Biochemist: What surface of the target, 6,7-dimethyl-8-ribityllumazine synthase from Akkermansiaceae, does this antibody Fv cover?

Target: MSSARITIVASRYNEQYTDALIENCIQELDIIMPGTRIEIVRVPGAYEVPVAVKRSIVLADKQPRVVIALGVIIKGSTDHADLIGASVTHSLQQIALDTLVPVIHEVILVNDEKQAFARCIGSALNRGREAARAATAMLELIEQPK

Starting binder: VH: QVQLVQSGAEVKKPGSSVKVSCKASGYDVLLAFTHWVRQAPGQGLEWIGYIDALAGVTEYNQKFKDKATITADESTNTAYMELSSLRSEDTAVYYCAREVLQALYWGQGTLVTVSS VL: DIQMTQSPSTLSASVGDRVTITCSASSSVYSVHWYQQKPGKAPKLLIYTTDKLESGVPARFSGSGSGTEFTLTISSLQPDDFATYYCHQSRNGISTFGQGTKVEVK

Predicted complex (target, then binder):
């Protein structure tokens, strides 16, 4: 199995928004870094994202250079949204520090569908495109001569 | 029920303008891009542009940049397209469409006929 | 702008035939969408994101492709399928359509 240059790990919950987040991320990567090899891993919800990120780094035949973590948590859709968001944020940072593989964290927590639309689908504040730009910046950083 | 209902057919003289409405039902016009597409008699589909009403951003086919103006009104949940300086070549059915995952769901169309 | 070219422009077929329509992009696109249009009616979405079947669309419709070459297939043509078909792409927020393929009775 050839290694992916960038791995996207994305939750399915709130699928209309998470699918858009992925599509915007991929399209922006295609603009900035045409021909980039992308592997996509889907998980049920935001809570499952960190374990899939770690597996994609530690258990891969060839380690990805950067991982992009995507997901959407809408506060009105779950009683424990803040707990999930905090757990995911801490875990993703720890994985990146432990493995020295950059993990771009865009498992977003929003208050309502207008925010979800603006961040996942809309043209002005799109977190999928921002994730792609952050991933590219980190890739350039880690590929610099020592 | 998600639905787009467009204003009725228009007959216009060359040099005038027309404003076609597209009323959204079953969803918030701010929570989807609204596209406009035209189809001249016997011809294919030609994309005009879209509006991201929440952000206030529009994108146009270069051909229509000086011809069409796309707007939206949150209070009436309606998108609009105004065509200026009408010519006989602008005779067509004009569709609005909502975007979901970049695919389009279409209104019923509005015939605009430009004749002297 | 990315030009989309459909082939064929017109196709004569009989009920029960396997019908294949192709769509070629002038440069690489992420995906295409397919619409069916009957005379006097608005276009209707059939396939989105290259290969995903829209709800309520019969399973005899399928899509495939990547890069610059995309295909709509009707596995066994039915009387309801005589119509014009359009492919659509929207890379960089700029949409373009193929010129259409009319499927008509042989």
């Amino acid at each position: 199995m050839s290694s992916a240059r960038i791995t996207i790990v994305a939750s399915r919950y709130n699928e209309q928004y998470t699918d858009a987040l992925i599509e915007n991320c991929i399209q922006e990567l295609d603009i900035i870094m045409p021909g980039t090899r992308i592997e996509i891993v889907r998980v049920p919800g935001a809570y499952e994202v960190p374990v899939a990120v770690k597996r994609s780094i530690v258990l891969a035949d060839k380690q990805p250079r950067v991982v992009i973590a995507l997901g959407v948590i809408i506060k009105g859709s779950t009683d424990h949204a803040d707990l999930i968001g905090a757990s995911v944020t801490h875990s993703l940072q720890q994985i990146a520090l432990d493995t020295l593989v950059p993990v771009i964290h865009e498992v977003i927590l929003v208050n309502d569908e207008k925010q979800a639309f603006a961040r996942c689908i809309g043209s002005a504040l799109n977190r999928g495109r921002e994730a792609a730009r952050a991933a590219t910046a980190m890739l350039e950083l880690i590929e610099q001569p020592k | 029920q998600v639905q787009l209902v467009q204003s009725g057919a228009e007959v216009k003289k060359p040099g005038s303008s027309v404003k076609v409405s597209c009323k959204a039902s079953g969803y918030d016009v701010l929570l989807a891009f609204t596209h406009w597409v035209r189809q001249a008699p016997g011809q294919g589909l030609e994309w005009i542009g879209y509006i991201d009403a929440l952000a206030g951003v529009t994108e146009y086919n270069q051909k229509f940049k000086d011809k069409a103006t796309i707007t939206a009104d949150e209070s009436t949940n309606t998108a609009y397209m105004e065509l200026s300086s009408l010519r006989s070549e602008d005779t067509a059915v004009y569709y609005c469409a909502r975007e979901v995952l970049q695919a389009l769901y279409w209104g019923q169309g509005t015939l605009v006929t430009v004749s002297s | 702008d990315i030009q989309m070219t459909q082939s064929p422009s017109t196709l004569s077929a009989s009920v029960g035939d396997r019908v294949t329509i192709t769509c070629s992009a002038s440069s690489s696109v992420y995906s295409v969408h397919w619409y069916q249009q009957k005379p006097g009616k608005a276009p209707k979405l059939l396939i989105y994101t290259t290969d995903k079947l829209e709800s309520g669309v019969p399973a005899r419709f399928s899509g495939s492709g990547s890069g610059t070459e995309f295909t709509l297939t009707i596995s066994s043509l039915q009387p309801d399928d005589f119509a014009t078909y359009y492919c659509h792409q929207s890379r960089n927020g700029i949409s373009t359509f193929g010129q259409g393929t009319k499927v008509e009775v042989k």

Structural biologist: It covers a helical stretch from D19 to D30, and a second patch running from E113 past F117 into the loop at S123. Numbering is sequential along each chain, rather than by an antibody scheme. All structures and binding outcomes here are computed, and none has been measured. Each design is compared with the reference, the best so far.

Biochemist: Light-chain Y30, in CDR-L1, rests against the target's E23 and I26. Does Y30S weaken or strengthen the predicted association?

Structural biologist: It strengthens it, so this design becomes the reference. Serine touches the target's Q27, while light-chain R91 loses its salt bridge to D30. Removing the ring may let the loop settle against the helix.

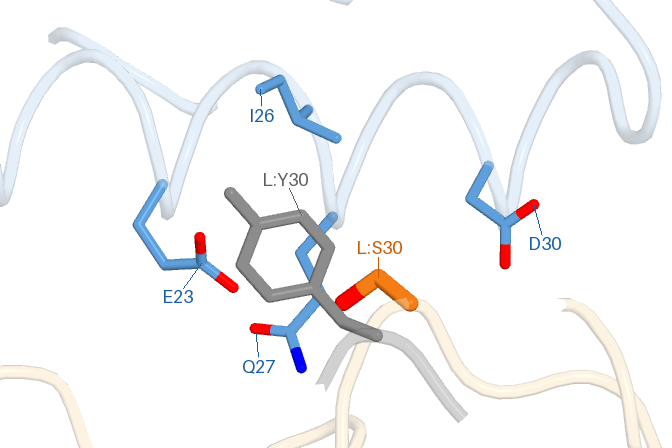
Light-chain Y30S near target E23, I26, Q27 and D30, with the old side chain gray, the new one orange and target residues blue. In every panel, a dashed line is a polar contact in that particular model; the text goes by what most predictions agree on, which may be fewer bonds.

Biochemist: Heavy-chain L54, in CDR-H2, lies against the target's K114 and F117. Does L54W make a weaker binder?

Structural biologist: Yes, it is predicted to be weaker. Tryptophan keeps those partners and reaches A118, but its rigid bulk may fit poorly here.

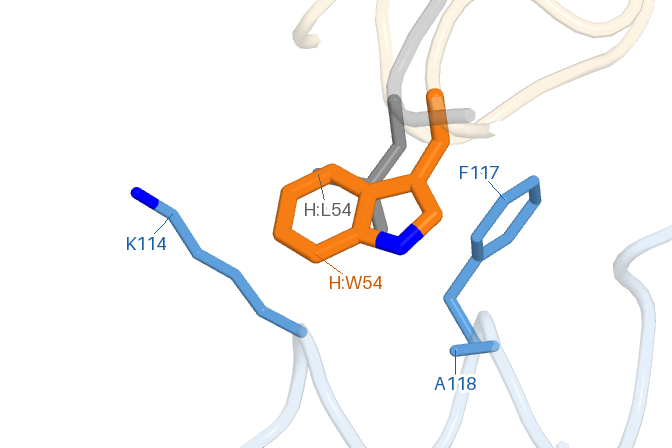
Heavy-chain L54W beside target K114, F117 and A118.

Biochemist: Heavy-chain L31, in CDR-H1, also meets K114 and F117. Would L31Y lose grip?

Structural biologist: Yes, the modelled grip loosens. Tyrosine touches the same residues and heavy-chain F33 picks up the target's I121, but heavy-chain L54 loses K114. The ring may crowd its neighbour.

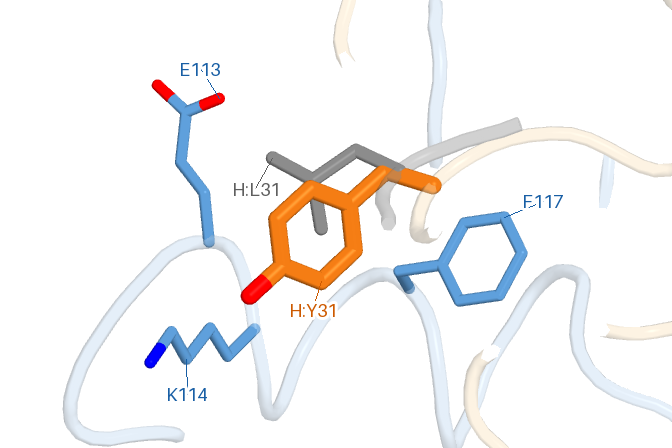
Heavy-chain L31Y beside target E113, K114 and F117.

Biochemist: Heavy-chain L101, in CDR-H3, covers the target's D19 and A20. Is L101V a better binder than the reference?

Structural biologist: No, it is predicted to be poorer. Valine keeps D19 but loses A20. New light-chain contacts with the target's I26 and I31 apparently do not compensate.

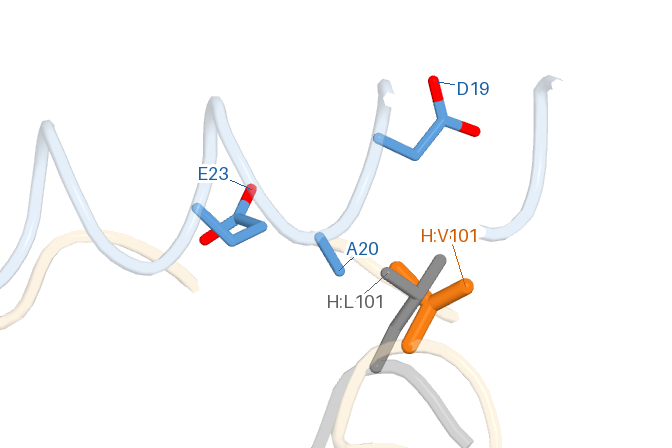
Heavy-chain L101V beside target D19, A20 and E23.

Biochemist: How does heavy-chain L101P fare, replacing that same leucine over D19 and A20?

Structural biologist: About equally in the predictions, so leucine stays. Proline touches A20 and I121, and the light chain gains hydrogen bonds to E23, Q27 and R129, while heavy-chain L54 loses F117. Leucine and proline both reach A20 and valine does not, so that contact may matter.

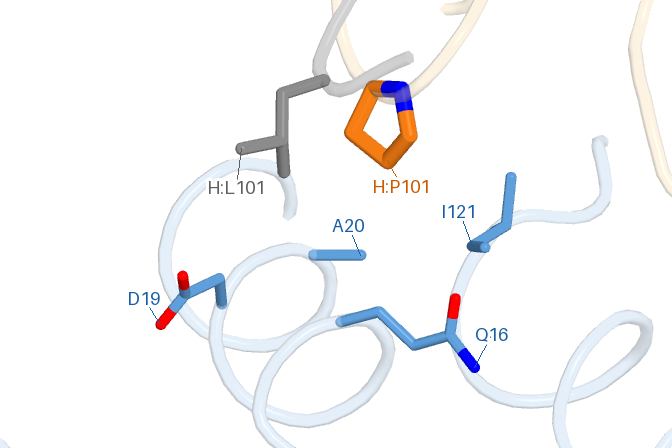
Heavy-chain L101P beside target Q16, D19, A20 and I121.

Biochemist: Next door, heavy-chain Q102 hydrogen-bonds to the target's Q27. Does Q102F weaken or strengthen the association?

Structural biologist: It is predicted to strengthen it, and joins light-chain Y30S in the reference. Phenylalanine lies across the target's E23, N24 and Q27. Even polar side chains offer carbon surface to a ring, and covering it probably outweighs an exposed hydrogen bond.

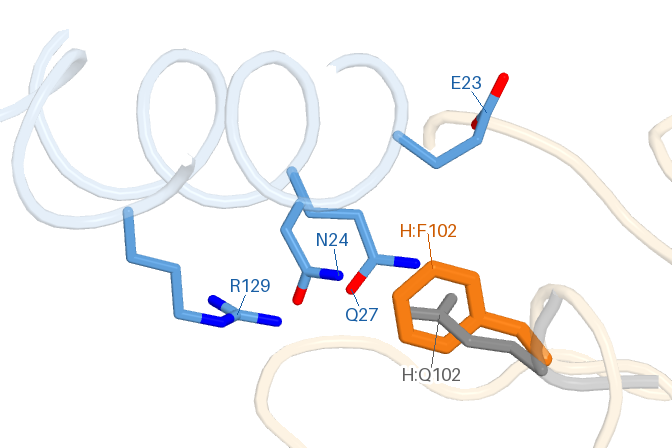
Heavy-chain Q102F beside target E23, N24, Q27 and R129.

Biochemist: Light-chain S30 now only grazes the target's I26, Q27 and D30. Does S30P make a weaker binder?

Structural biologist: No, predicted binding is about unchanged, and we keep serine. Proline nestles against Q27 and D30. Compactness may count for more here than the serine hydroxyl.

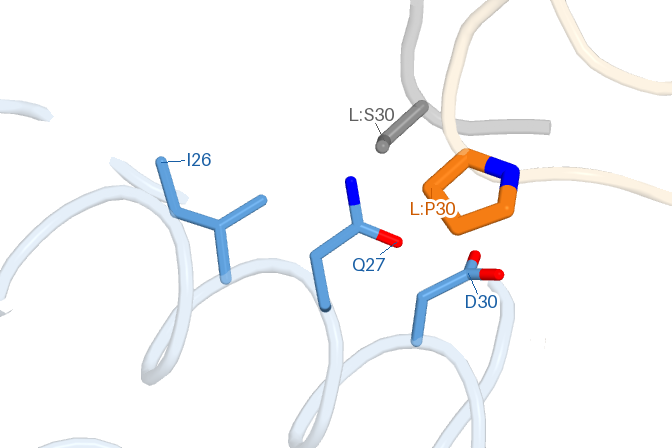
Light-chain S30P beside target I26, Q27 and D30.

Biochemist: Heavy-chain F33, in CDR-H1, sits against the target's F117, I121, G122 and S123. Would F33Y lose grip?

Structural biologist: Yes, its grip is expected to loosen, although tyrosine retains those contacts and hydrogen-bonds to the backbone of I121 and S123. Burying a hydroxyl means stripping away its water, and the new bonds may not repay that cost.

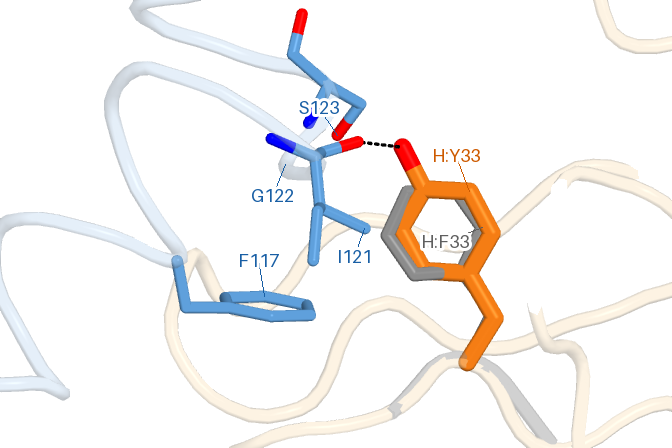
Heavy-chain F33Y beside target F117, I121, G122 and S123.

Biochemist: Heavy-chain A103, in CDR-H3, has no consistent contact with the target. Is A103P a better binder?

Structural biologist: No, it is computed to be poorer. Proline makes no consistent contact either. Light-chain N92 trades the target's I31 for R129, and light-chain S30 hydrogen-bonds to E23. These shifts give no clear explanation, though proline could distort the loop.

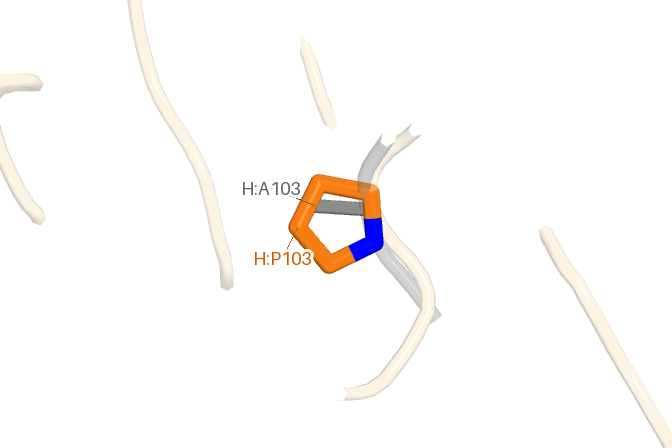
Heavy-chain A103P, with no target residue close enough to be drawn.

Biochemist: Light-chain S90, in CDR-L3, just brushes the target's Q27. How does S90E fare?

Structural biologist: About equally in the model, so serine remains. Glutamate hydrogen-bonds to Q27 through its own backbone, which needs no carboxylate, and light-chain N92 loses I31.

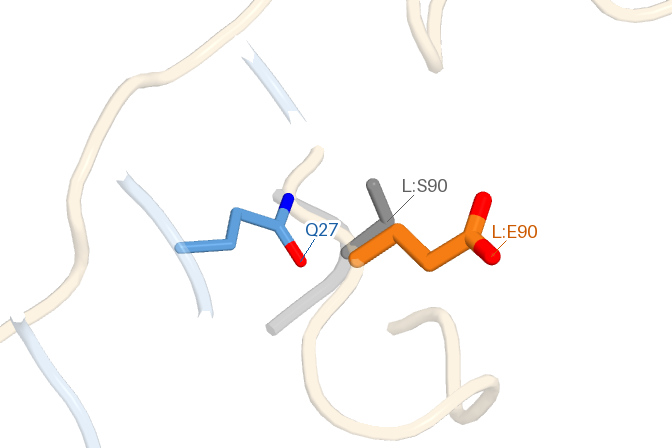
Light-chain S90E beside target Q27.

Biochemist: Light-chain N92, also in CDR-L3, leans on the target's I31. Does N92W weaken or strengthen the association?

Structural biologist: Neither, by prediction, and the reference stands. Tryptophan spreads over Q27, E28, I31 and R129, and its backbone hydrogen-bonds to Q27. The cost of accommodating so large a ring may cancel the extra coverage.

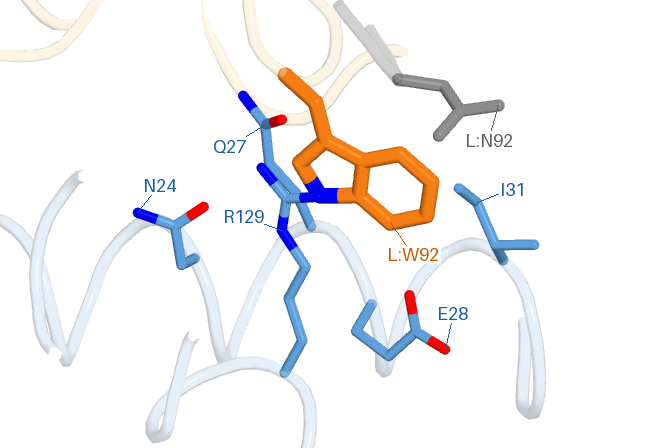
Light-chain N92W beside target N24, Q27, E28, I31 and R129, with the old binder laid onto the new pose.

Biochemist: Heavy-chain V57, in CDR-H2, makes only glancing contact with the target's S123. Does V57R make a weaker binder?

Structural biologist: Yes, it is predicted to be far weaker. The complex cannot be modelled reliably, so there are no contacts to interpret. A long, charged side chain may be hard to accommodate beside this target loop.

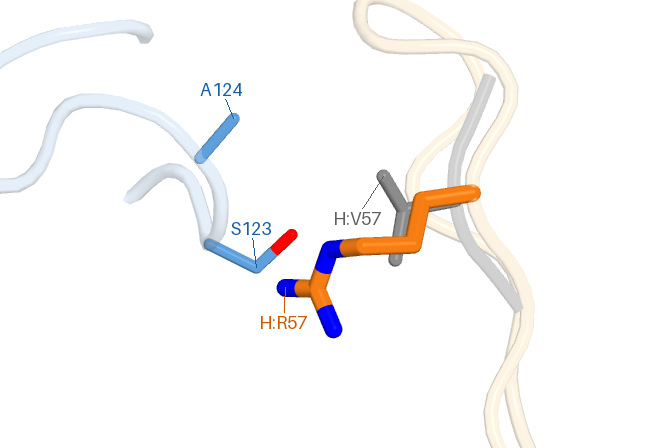
Heavy-chain V57R near target S123 and A124, with the variant laid onto the earlier design's pose.

Biochemist: Back at light-chain N92, against the target's I31, would N92F lose grip?

Structural biologist: No, the predicted grip tightens, and this mutation enters the reference. Phenylalanine contacts N24, Q27, E28, I31 and R129, with its backbone hydrogen-bonded to Q27. It covers much the same patch as tryptophan, plus N24, so the smaller ring probably seats better.

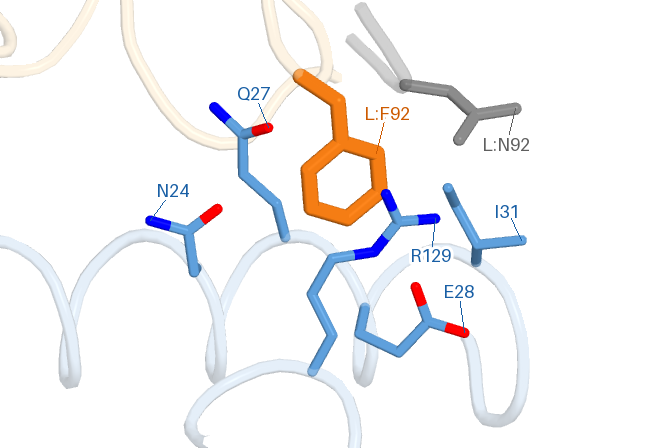
Light-chain N92F beside target N24, Q27, E28, I31 and R129.

Biochemist: Heavy-chain L54 still rests on the target's K114 and F117. Is L54Q a better binder?

Structural biologist: No, they are predicted to be on par, so leucine stays. Glutamine keeps both partners and hydrogen-bonds to the K114 backbone, while heavy-chain L31 gains E113 and heavy-chain D52 gains F117. Given the tryptophan result, size seems to matter more here than polarity.

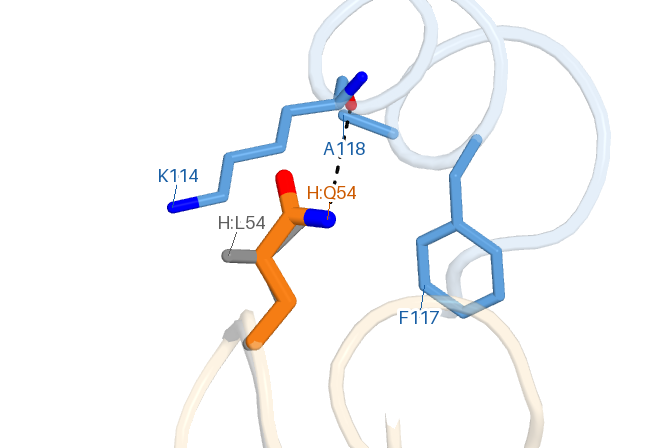
Heavy-chain L54Q beside target K114, F117 and A118.

Biochemist: In this reference, the backbone of light-chain S90 hydrogen-bonds to the target's Q27. How does S90V fare?

Structural biologist: It is predicted to fare worse. That bond survives, but heavy-chain F102 exchanges Q27 for A20, and heavy-chain L101 loses A20. Since the longer glutamate was tolerated, valine's branching near the backbone may be what nudges CDR-H3 aside.

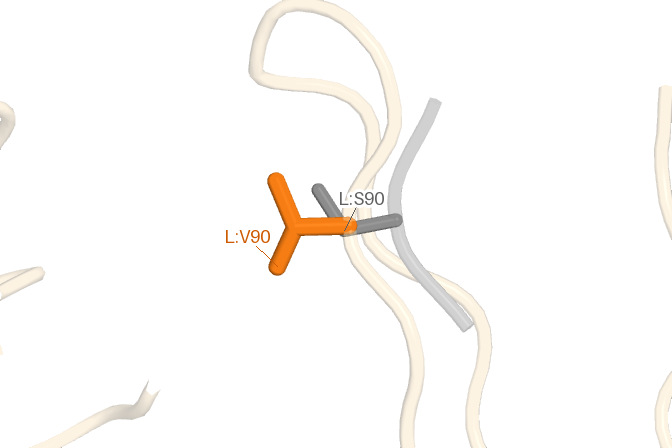
Light-chain S90V, with no target residue close enough to be drawn.

Biochemist: Heavy-chain Y50, in CDR-H2, skims the target's S123. Does Y50H weaken or strengthen the association?

Structural biologist: Neither, in the predictions, so tyrosine stays. Histidine has no lasting target contact, and heavy-chain F33 loses S123. Those contacts appear to contribute little.

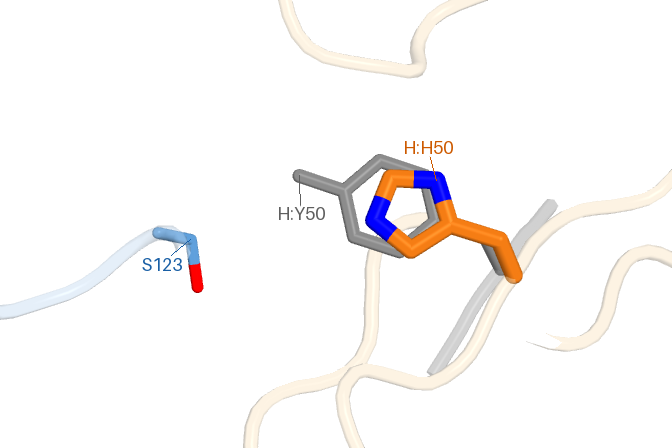
Heavy-chain Y50H near target S123.

Biochemist: Which design comes out best overall?

Structural biologist: The one with light-chain Y30S + heavy-chain Q102F + light-chain N92F. It is predicted to bind far better than the start, and its interface is modelled with confidence.

Final binder: VH: QVQLVQSGAEVKKPGSSVKVSCKASGYDVLLAFTHWVRQAPGQGLEWIGYIDALAGVTEYNQKFKDKATITADESTNTAYMELSSLRSEDTAVYYCAREVLFALYWGQGTLVTVSS VL: DIQMTQSPSTLSASVGDRVTITCSASSSVSSVHWYQQKPGKAPKLLIYTTDKLESGVPARFSGSGSGTEFTLTISSLQPDDFATYYCHQSRFGISTFGQGTKVEVK

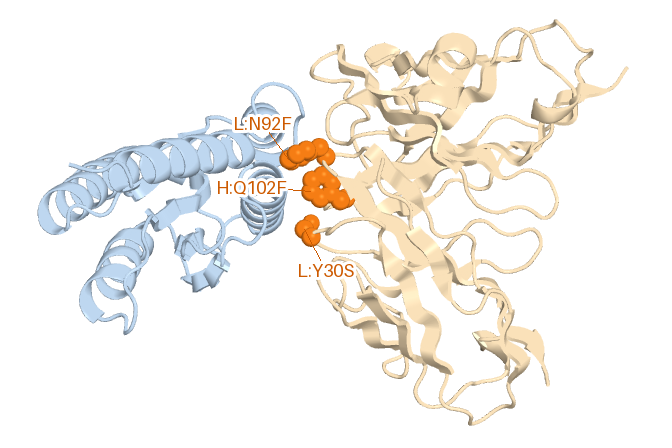
The whole final complex, with the target pale blue, the binder pale orange and side chains that differ from the start as orange spheres.

Biochemist: So what does this target want from a binder?

Structural biologist: Along the helix from E23 to I31, the predictions favor phenylalanines at heavy-chain 102 and light-chain 92, both touching the target's N24 and Q27, with a compact serine or proline at light-chain 30. Light-chain R91 rests on I31, and the backbones of light-chain 90 and 92 hydrogen-bond to Q27. Heavy-chain 101 does best with leucine or proline, which reach A20.

Around the target's F117, they favor leucine at heavy-chain 31, phenylalanine at heavy-chain 33, and a medium-sized leucine or glutamine at heavy-chain 54. Heavy-chain D52, which was never varied, hydrogen-bonds to the target's S123.

The predictions argue against larger rings at heavy-chain 31 and 54, tyrosine at heavy-chain 33, valine at heavy-chain 101 or light-chain 90, proline at heavy-chain 103 and, above all, arginine at heavy-chain 57. Added contacts or hydrogen bonds alone do not ensure better predicted binding, and a close fit appears to count for more.